Interviewer: The target is the WYL domain-containing protein from Candidatus Nitrososphaera evergladensis: MAYVYHSIDEIIRAAIVSKNIIEFSYHNHDRIAEPHVYGIHNGRKQLLVYQIGGQSSSGNIPGWRRVNVDEMTSARITTQTFAGPRHYPSGQHGSFDEILAVVTYRDEIAE

The starting nanobody, numbered sequentially, is: EVQLQESGGGLVQAGGSLRLSCAASGRTVSEFSMGWFRQAPGKEREFVAEIFRIGRFTYYADSVKGRFTISRDNAKNTVYLQMNSLKPEDTAVYYCAAAGGFSPDDIYWGQGTQVTVSS

Co-folded model of the target and the binder:
């Protein structure tokens, strides 16, 4: 029987490790996105995603979004995976003060 | 828990159409991101189509775009894959999948239905 995670922290970490596309609601829009970098910035947990579907009021889809994790709702891991980090844009929309998880080319982080 | 049962497979001539059904029991299909996968002999299982839990957004593999349509009927608790303009390379066992959403391993699979496209 597979272990199931119930906290958004655990769901995000698992999706980054396994490179699964996630779905969630944020600022009244439903979003389908690749989770790339999970970290802390200015005391808030944030997730850098590459949004591939759904809606956004702030820009083009697909595109990079930096979301506050405490404002994400209904986050779920989907059946679809993605290849890994994207080379351009690098996903550097700003620094994180602390990195909690980051997507890699492998299924697991070496250290 | 959710159980998934596919149906609608069979033998069809190239250029023809089939509609696959995935009937769910135990829980409702609206609770899941629902997908179709296929596996041809000697090949790994590959993604075909997904209908997401929220917004009813859909996503397709490039090889099936414009020919296949995934849909969901909540009243019948069933997900469909309408397959048009079928090609011999579409020959495979087609599997329905439901993502529980709480881990990468939290996926429910059907038993599969065979689709054979003759030239």
């Amino acid at each position: 029987m597979a272990y199931v995670y119930h906290s958004i922290d655990e769901i995000i970490r698992a999706a980054i490790v396994s490179k699964n596309i996630i779905e969630f609601s944020y600022h009244n829009h439903d979003r389908i996105a690749e989770p790339h970098v999970y970290g802390i910035h200015n005391g808030r947990k944030q997730l850098l995603v590459y949004q591939i579907g759904g809606q956004s009021s702030s820009g083009n889809i697909p595109g990079w979004r930096r979301v506050n994790v405490d404002e994400m709702t209904s986050a779920r891991i989907t059946t679809q995976t993605f290849a890994g980090p994207r080379h351009y844009p690098s996903g550097q929309h700003g620094s994180f003060d602390e990195i909690l998880a980051v997507v890699t080319y492998r299924d697991e982080i070496a250290e | 828990e959710v159980q998934l049962q596919e149906s609608g497979g069979g033998l069809v001539q190239a250029g023809g159409s089939l509609r696959l059904s995935c009937a769910a029991s135990g829980r409702t299909v609206s609770e899941f991101s629902m997908g179709w996968f296929r596996q041809a002999p000697g090949k790994e299982r590959e993604f075909v189509a997904e209908i997401f839990r929220i917004g009813r957004f859909t996503y397709y593999a490039d090889s099936v775009k414009g020919r296949f349509t995934i849909s969901r009927d909540n009243a019948k608790n069933t997900v469909y894959l309408q397959m048009n303009s079928l090609k011999p390379e579409d020959t495979a066992v087609y599997y329905c999948a439901a993502a529980g959403g709480f881990s990468p391993d939290d996926i429910y699979w059907g038993q599969g239905t065979q689709v054979t496209v003759s030239s």

All structures and binding effects here are computed, not measured.

What does F102P do in the binder's CDR3?

Designer: Computed binding drops sharply, and the variant has no reliable pose. F102 rests against target V4 and R76 and shares a backbone hydrogen bond with target Y5. Proline removes the aromatic ring and the backbone NH, and either loss could matter.

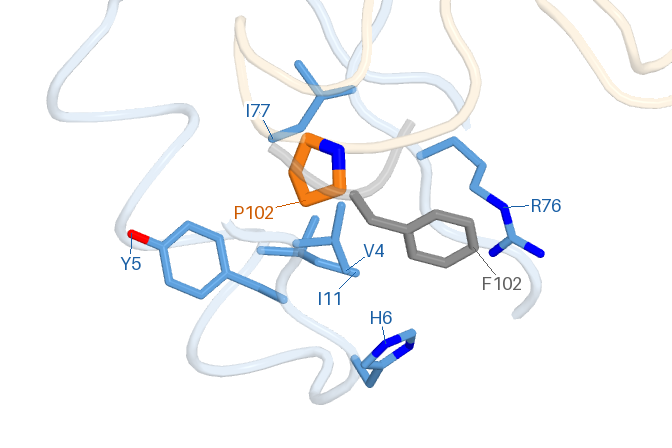
F102P laid onto the earlier pose near target V4, Y5 and R76, with the old side chain gray, the new one orange and target residues blue. Only one of the repeated predictions is pictured each time, with dashes for its possible hydrogen bonds; the text goes by what most predictions agree on, which may be fewer bonds.

Interviewer: How about I54L in CDR2?

Designer: Computed binding goes up, making this variant the reference. Leucine keeps isoleucine's backbone hydrogen bond to target E23 and its packing against E23, F24 and D30, and also reaches target S74. Branching farther from the backbone probably fits this patch better.

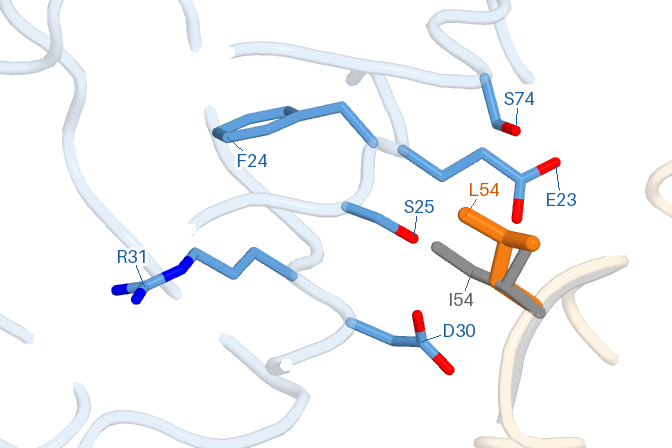
I54L beside target E23, F24, D30 and S74.

Interviewer: With L54 in place, what about S33A in CDR1?

Designer: It brings a large fall in computed binding, with no dependable placement on the target. S33 lies against target T78. Alanine only removes the hydroxyl, so that polar group may matter, though the packing contact alone does not explain such a loss.

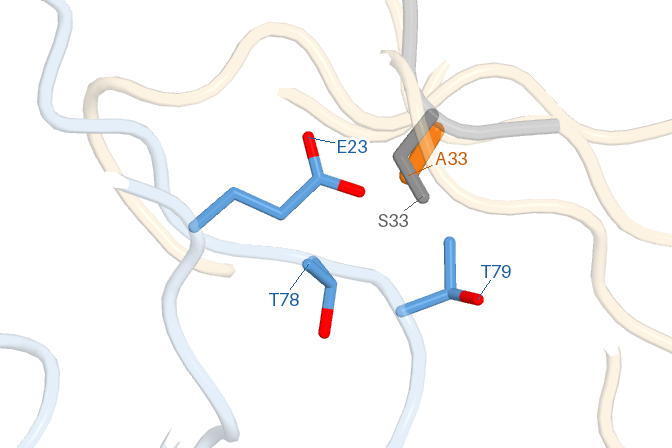
S33A near target E23, T78 and T79.

Interviewer: And F57N in CDR2?

Designer: Computed binding stays about level, so the reference keeps F57. The ring lies against target D30, I32, G54 and Q55. Asparagine still touches I32 and forms hydrogen bonds to D30 and Q55, which seem to offset the lost packing.

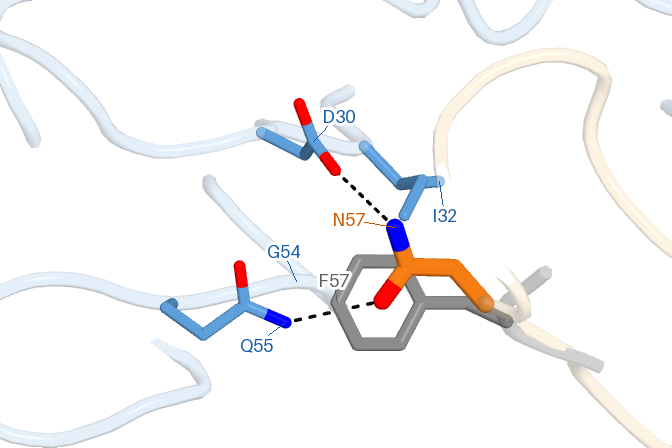
F57N among target D30, I32, G54 and Q55.

Interviewer: What happens with F57S?

Designer: Computed binding goes far down. Serine only grazes target I32, G54 and Q55, and a new hydrogen bond from binder S33 to target E23 does not compensate. Serine is probably too short to replace either the ring's packing or asparagine's hydrogen bonds.

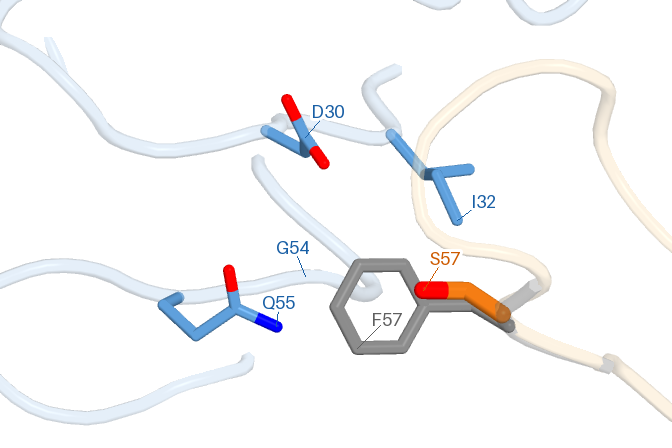
F57S with target D30, I32, G54 and Q55.

Interviewer: In CDR3, what does G101T do?

Designer: It lowers computed binding greatly and leaves the pose uncertain. Binder G101 hydrogen-bonds to target I77, backbone to backbone. Such a close approach may leave no room for a branched side chain.

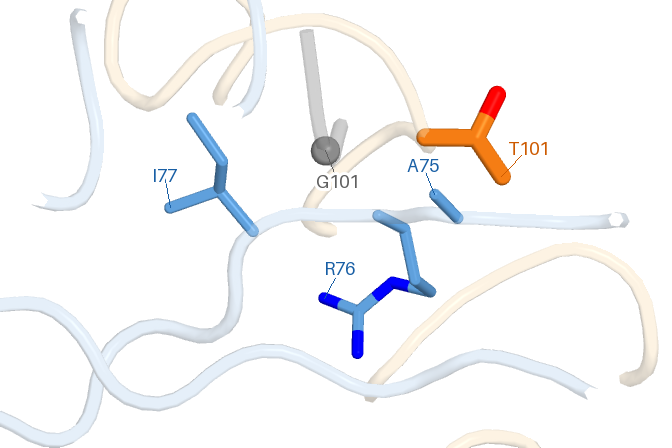
G101T near target A75, R76 and I77.

Interviewer: And the smaller G101A?

Designer: Computed binding again falls steeply, without a trustworthy pose. Even a methyl group appears to disturb the pairing with target I77, through crowding or because the loop needs backbone angles that favor glycine.

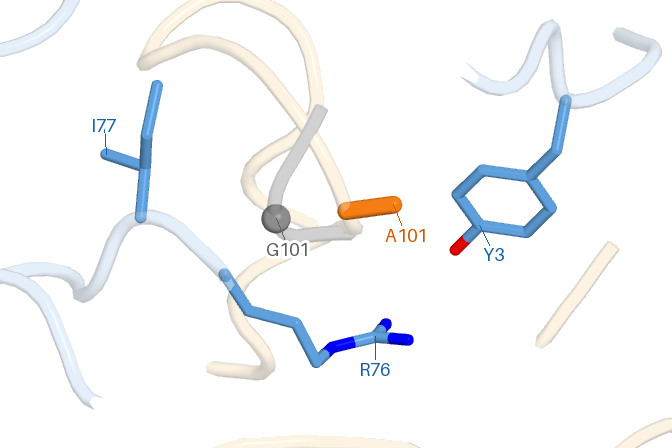
G101A near target Y3, R76 and I77.

Interviewer: What about S103T, farther along that loop?

Designer: There is a large drop in computed binding, and no clear binding arrangement. In the reference, S103 only brushes target I77, so its contacts do not explain the result. Threonine's branch might alter the loop's shape.

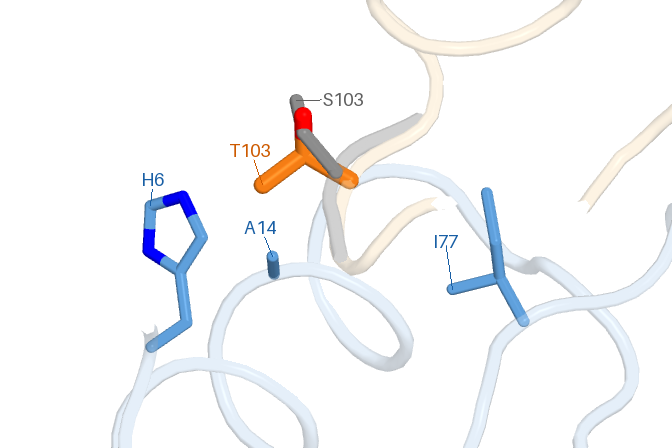
S103T near target H6, A14 and I77.

Interviewer: How does G101P fare?

Designer: Computed binding goes down heavily, with no settled pose. Proline restricts the backbone and has no NH to donate, so it plausibly cannot reproduce glycine's pairing with target I77.

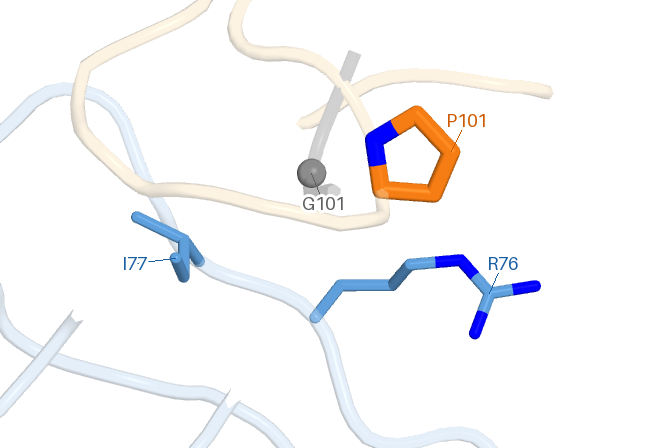
G101P laid onto the earlier pose beside target R76 and I77.

Interviewer: And P104V, also in CDR3?

Designer: That mutation cuts computed binding sharply, and the complex becomes uncertain. P104 nestles against target I77 and the helix residues A14 and S18. Valine is also nonpolar, so proline's shape or rigidity is probably what counts.

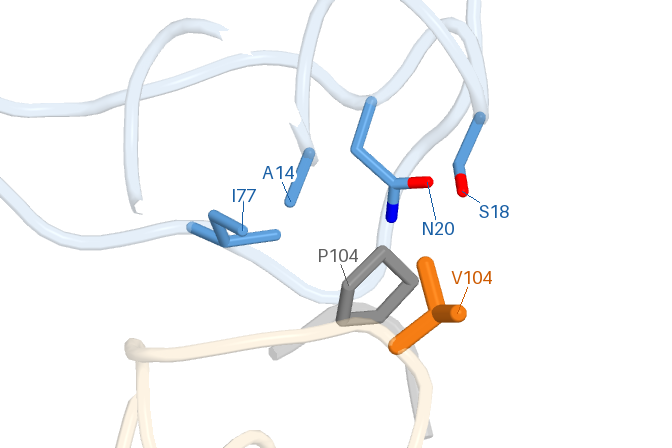
P104V near target A14, S18 and I77.

Interviewer: What does S103D give?

Designer: A steep decline in computed binding, with no credible pose. Serine's glancing contact with target I77 again explains little. Both aspartate and threonine are larger, suggesting that space or loop geometry is limiting.

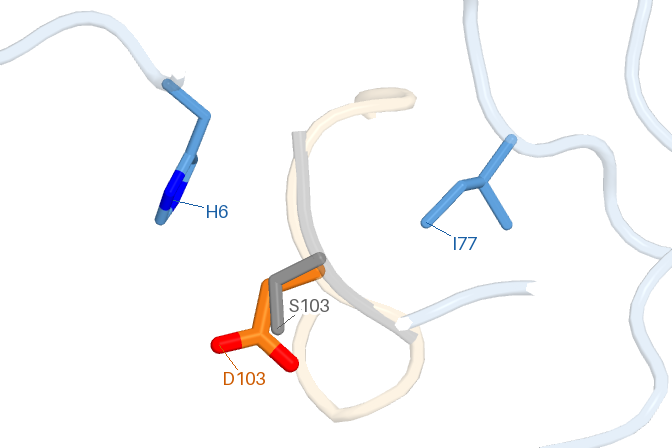
S103D near target H6 and I77.

Interviewer: Returning to CDR1, what about S33Y?

Designer: Computed binding is much lower, and the nanobody cannot be placed reliably. Tyrosine probably crowds the spot where serine meets target T78. Since alanine also loses, the position seems to need both small size and a hydroxyl.

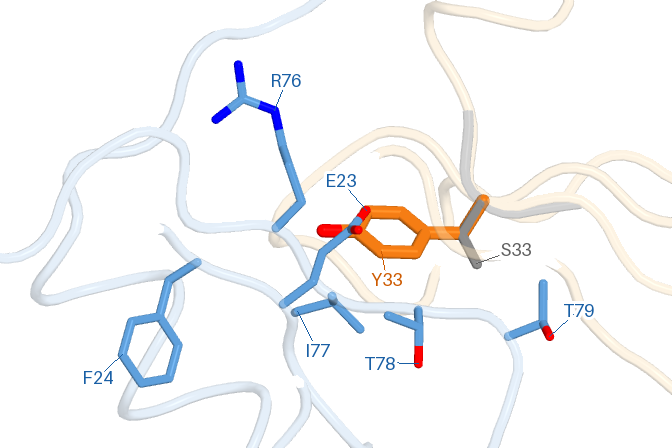
S33Y laid onto the earlier pose near target E23, T78 and T79.

Interviewer: What is the effect of Y59M in CDR2?

Designer: Computed binding rises substantially, and this variant, carrying L54 and M59, becomes the reference. Tyrosine touches target I52 and Q80, while methionine keeps only I52. A flexible, nonpolar chain may suit that isoleucine better and leave Q80 more room, though the contacts do not fully explain the gain.

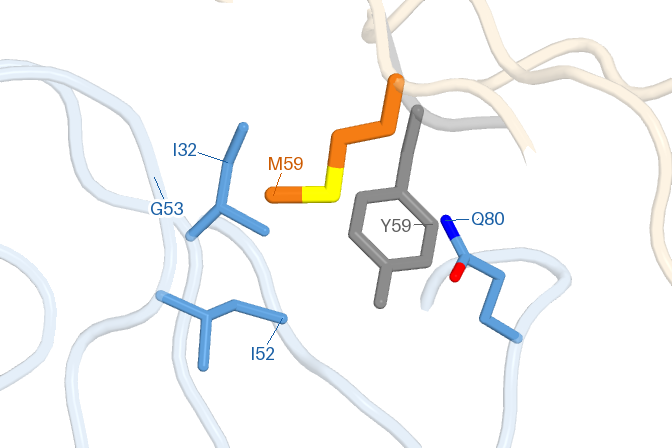
Y59M near target I32, I52 and Q80.

Interviewer: On that background, what about L54E?

Designer: Down goes computed binding, by a wide margin, and the pose is unresolved. L54 sits against target E23, F24, D30 and S74. Glutamate would put a negative charge beside acidic E23 and D30, so repulsion and lost nonpolar packing are likely causes.

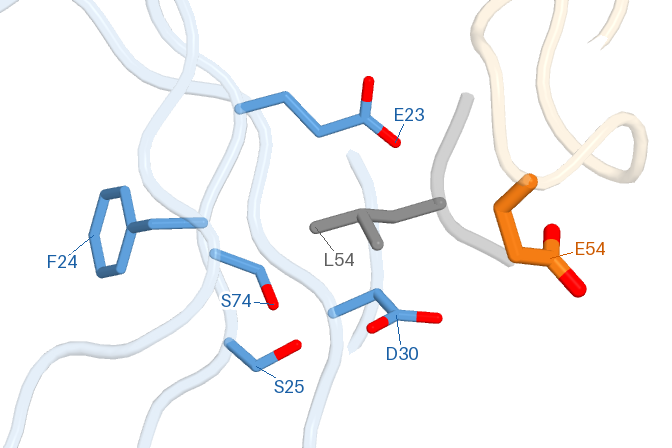
L54E beside target E23, F24, D30 and S74.

Interviewer: And G35Y in CDR1?

Designer: Computed binding falls a long way, with no convincing pose. Binder G35 makes only faint contact with target T79, but binder F37, E50 and A99 all meet that threonine. A tyrosine would probably intrude on the space it occupies.

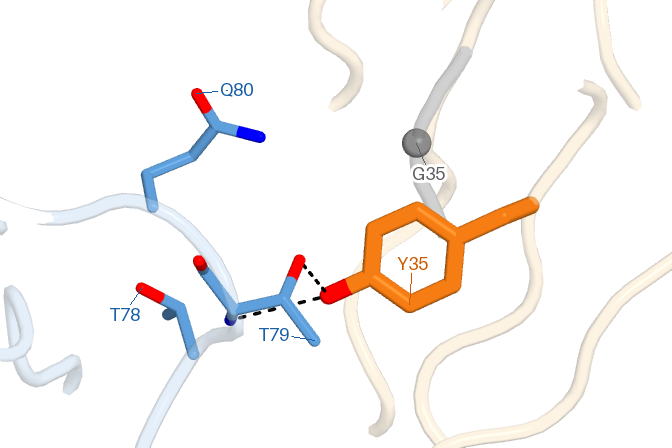
G35Y near target T78, T79 and Q80.

Interviewer: What happens with G101I?

Designer: The loss in computed binding is large, and no firm pose emerges. As with threonine, alanine and proline, giving up glycine probably disrupts the backbone pairing with target I77.

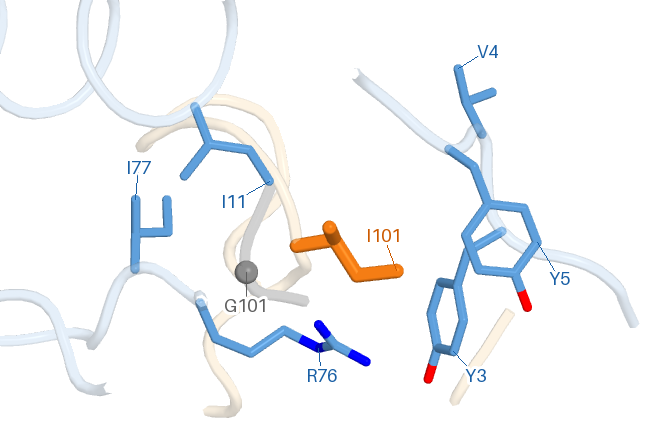
G101I near target Y3, R76 and I77.

Interviewer: How about G55Y in CDR2?

Designer: It sends computed binding far down and leaves the placement in doubt. The backbone of binder G55 hydrogen-bonds to target D30. Tyrosine may crowd that approach or disfavor the turn that glycine allows.

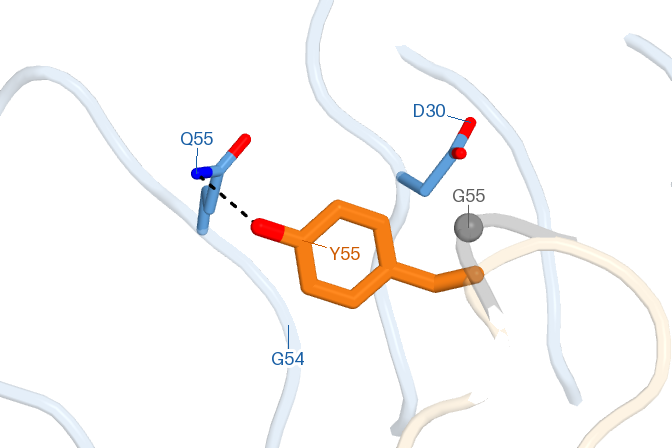
G55Y near target D30, G54 and Q55.

Interviewer: Which design comes out best overall?

Designer: The I54L/Y59M variant, whose computed binding is far above the starting design's and whose interface is predicted with confidence.

Its sequence is: EVQLQESGGGLVQAGGSLRLSCAASGRTVSEFSMGWFRQAPGKEREFVAEIFRLGRFTMYADSVKGRFTISRDNAKNTVYLQMNSLKPEDTAVYYCAAAGGFSPDDIYWGQGTQVTVSS

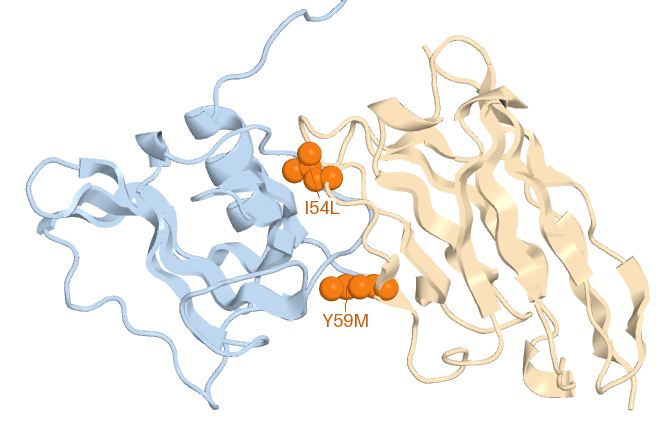
The final complex, with the target pale blue, the binder pale orange and the changed side chains, L54 and M59, as orange spheres.

Interviewer: So what does this target want from a binder?

Designer: The predictions favor a close fit around the target loop from R76 to Q80. Binder G101 pairs with the I77 backbone, S33 meets T78, and G35 leaves space by T79. In CDR3, keep aromatic F102 against target I11 and R76, a small serine at 103, and P104 against the target helix.

Along the target's strands, they favor nonpolar leucine at binder position 54, glycine at 55 and methionine at 59. Position 57 accepts phenylalanine for packing or asparagine for hydrogen bonding. Binder E50 hydrogen-bonds to target T79 and Q80, R53 forms a salt bridge with target E23, and F52 covers target I32 and T78, although no variant tests those binder positions.

They argue against replacing binder G35, G55 or G101, against bulk or loss of the hydroxyl at 33, against a side chain as short as serine at 57, and against negative charge beside target E23 and D30.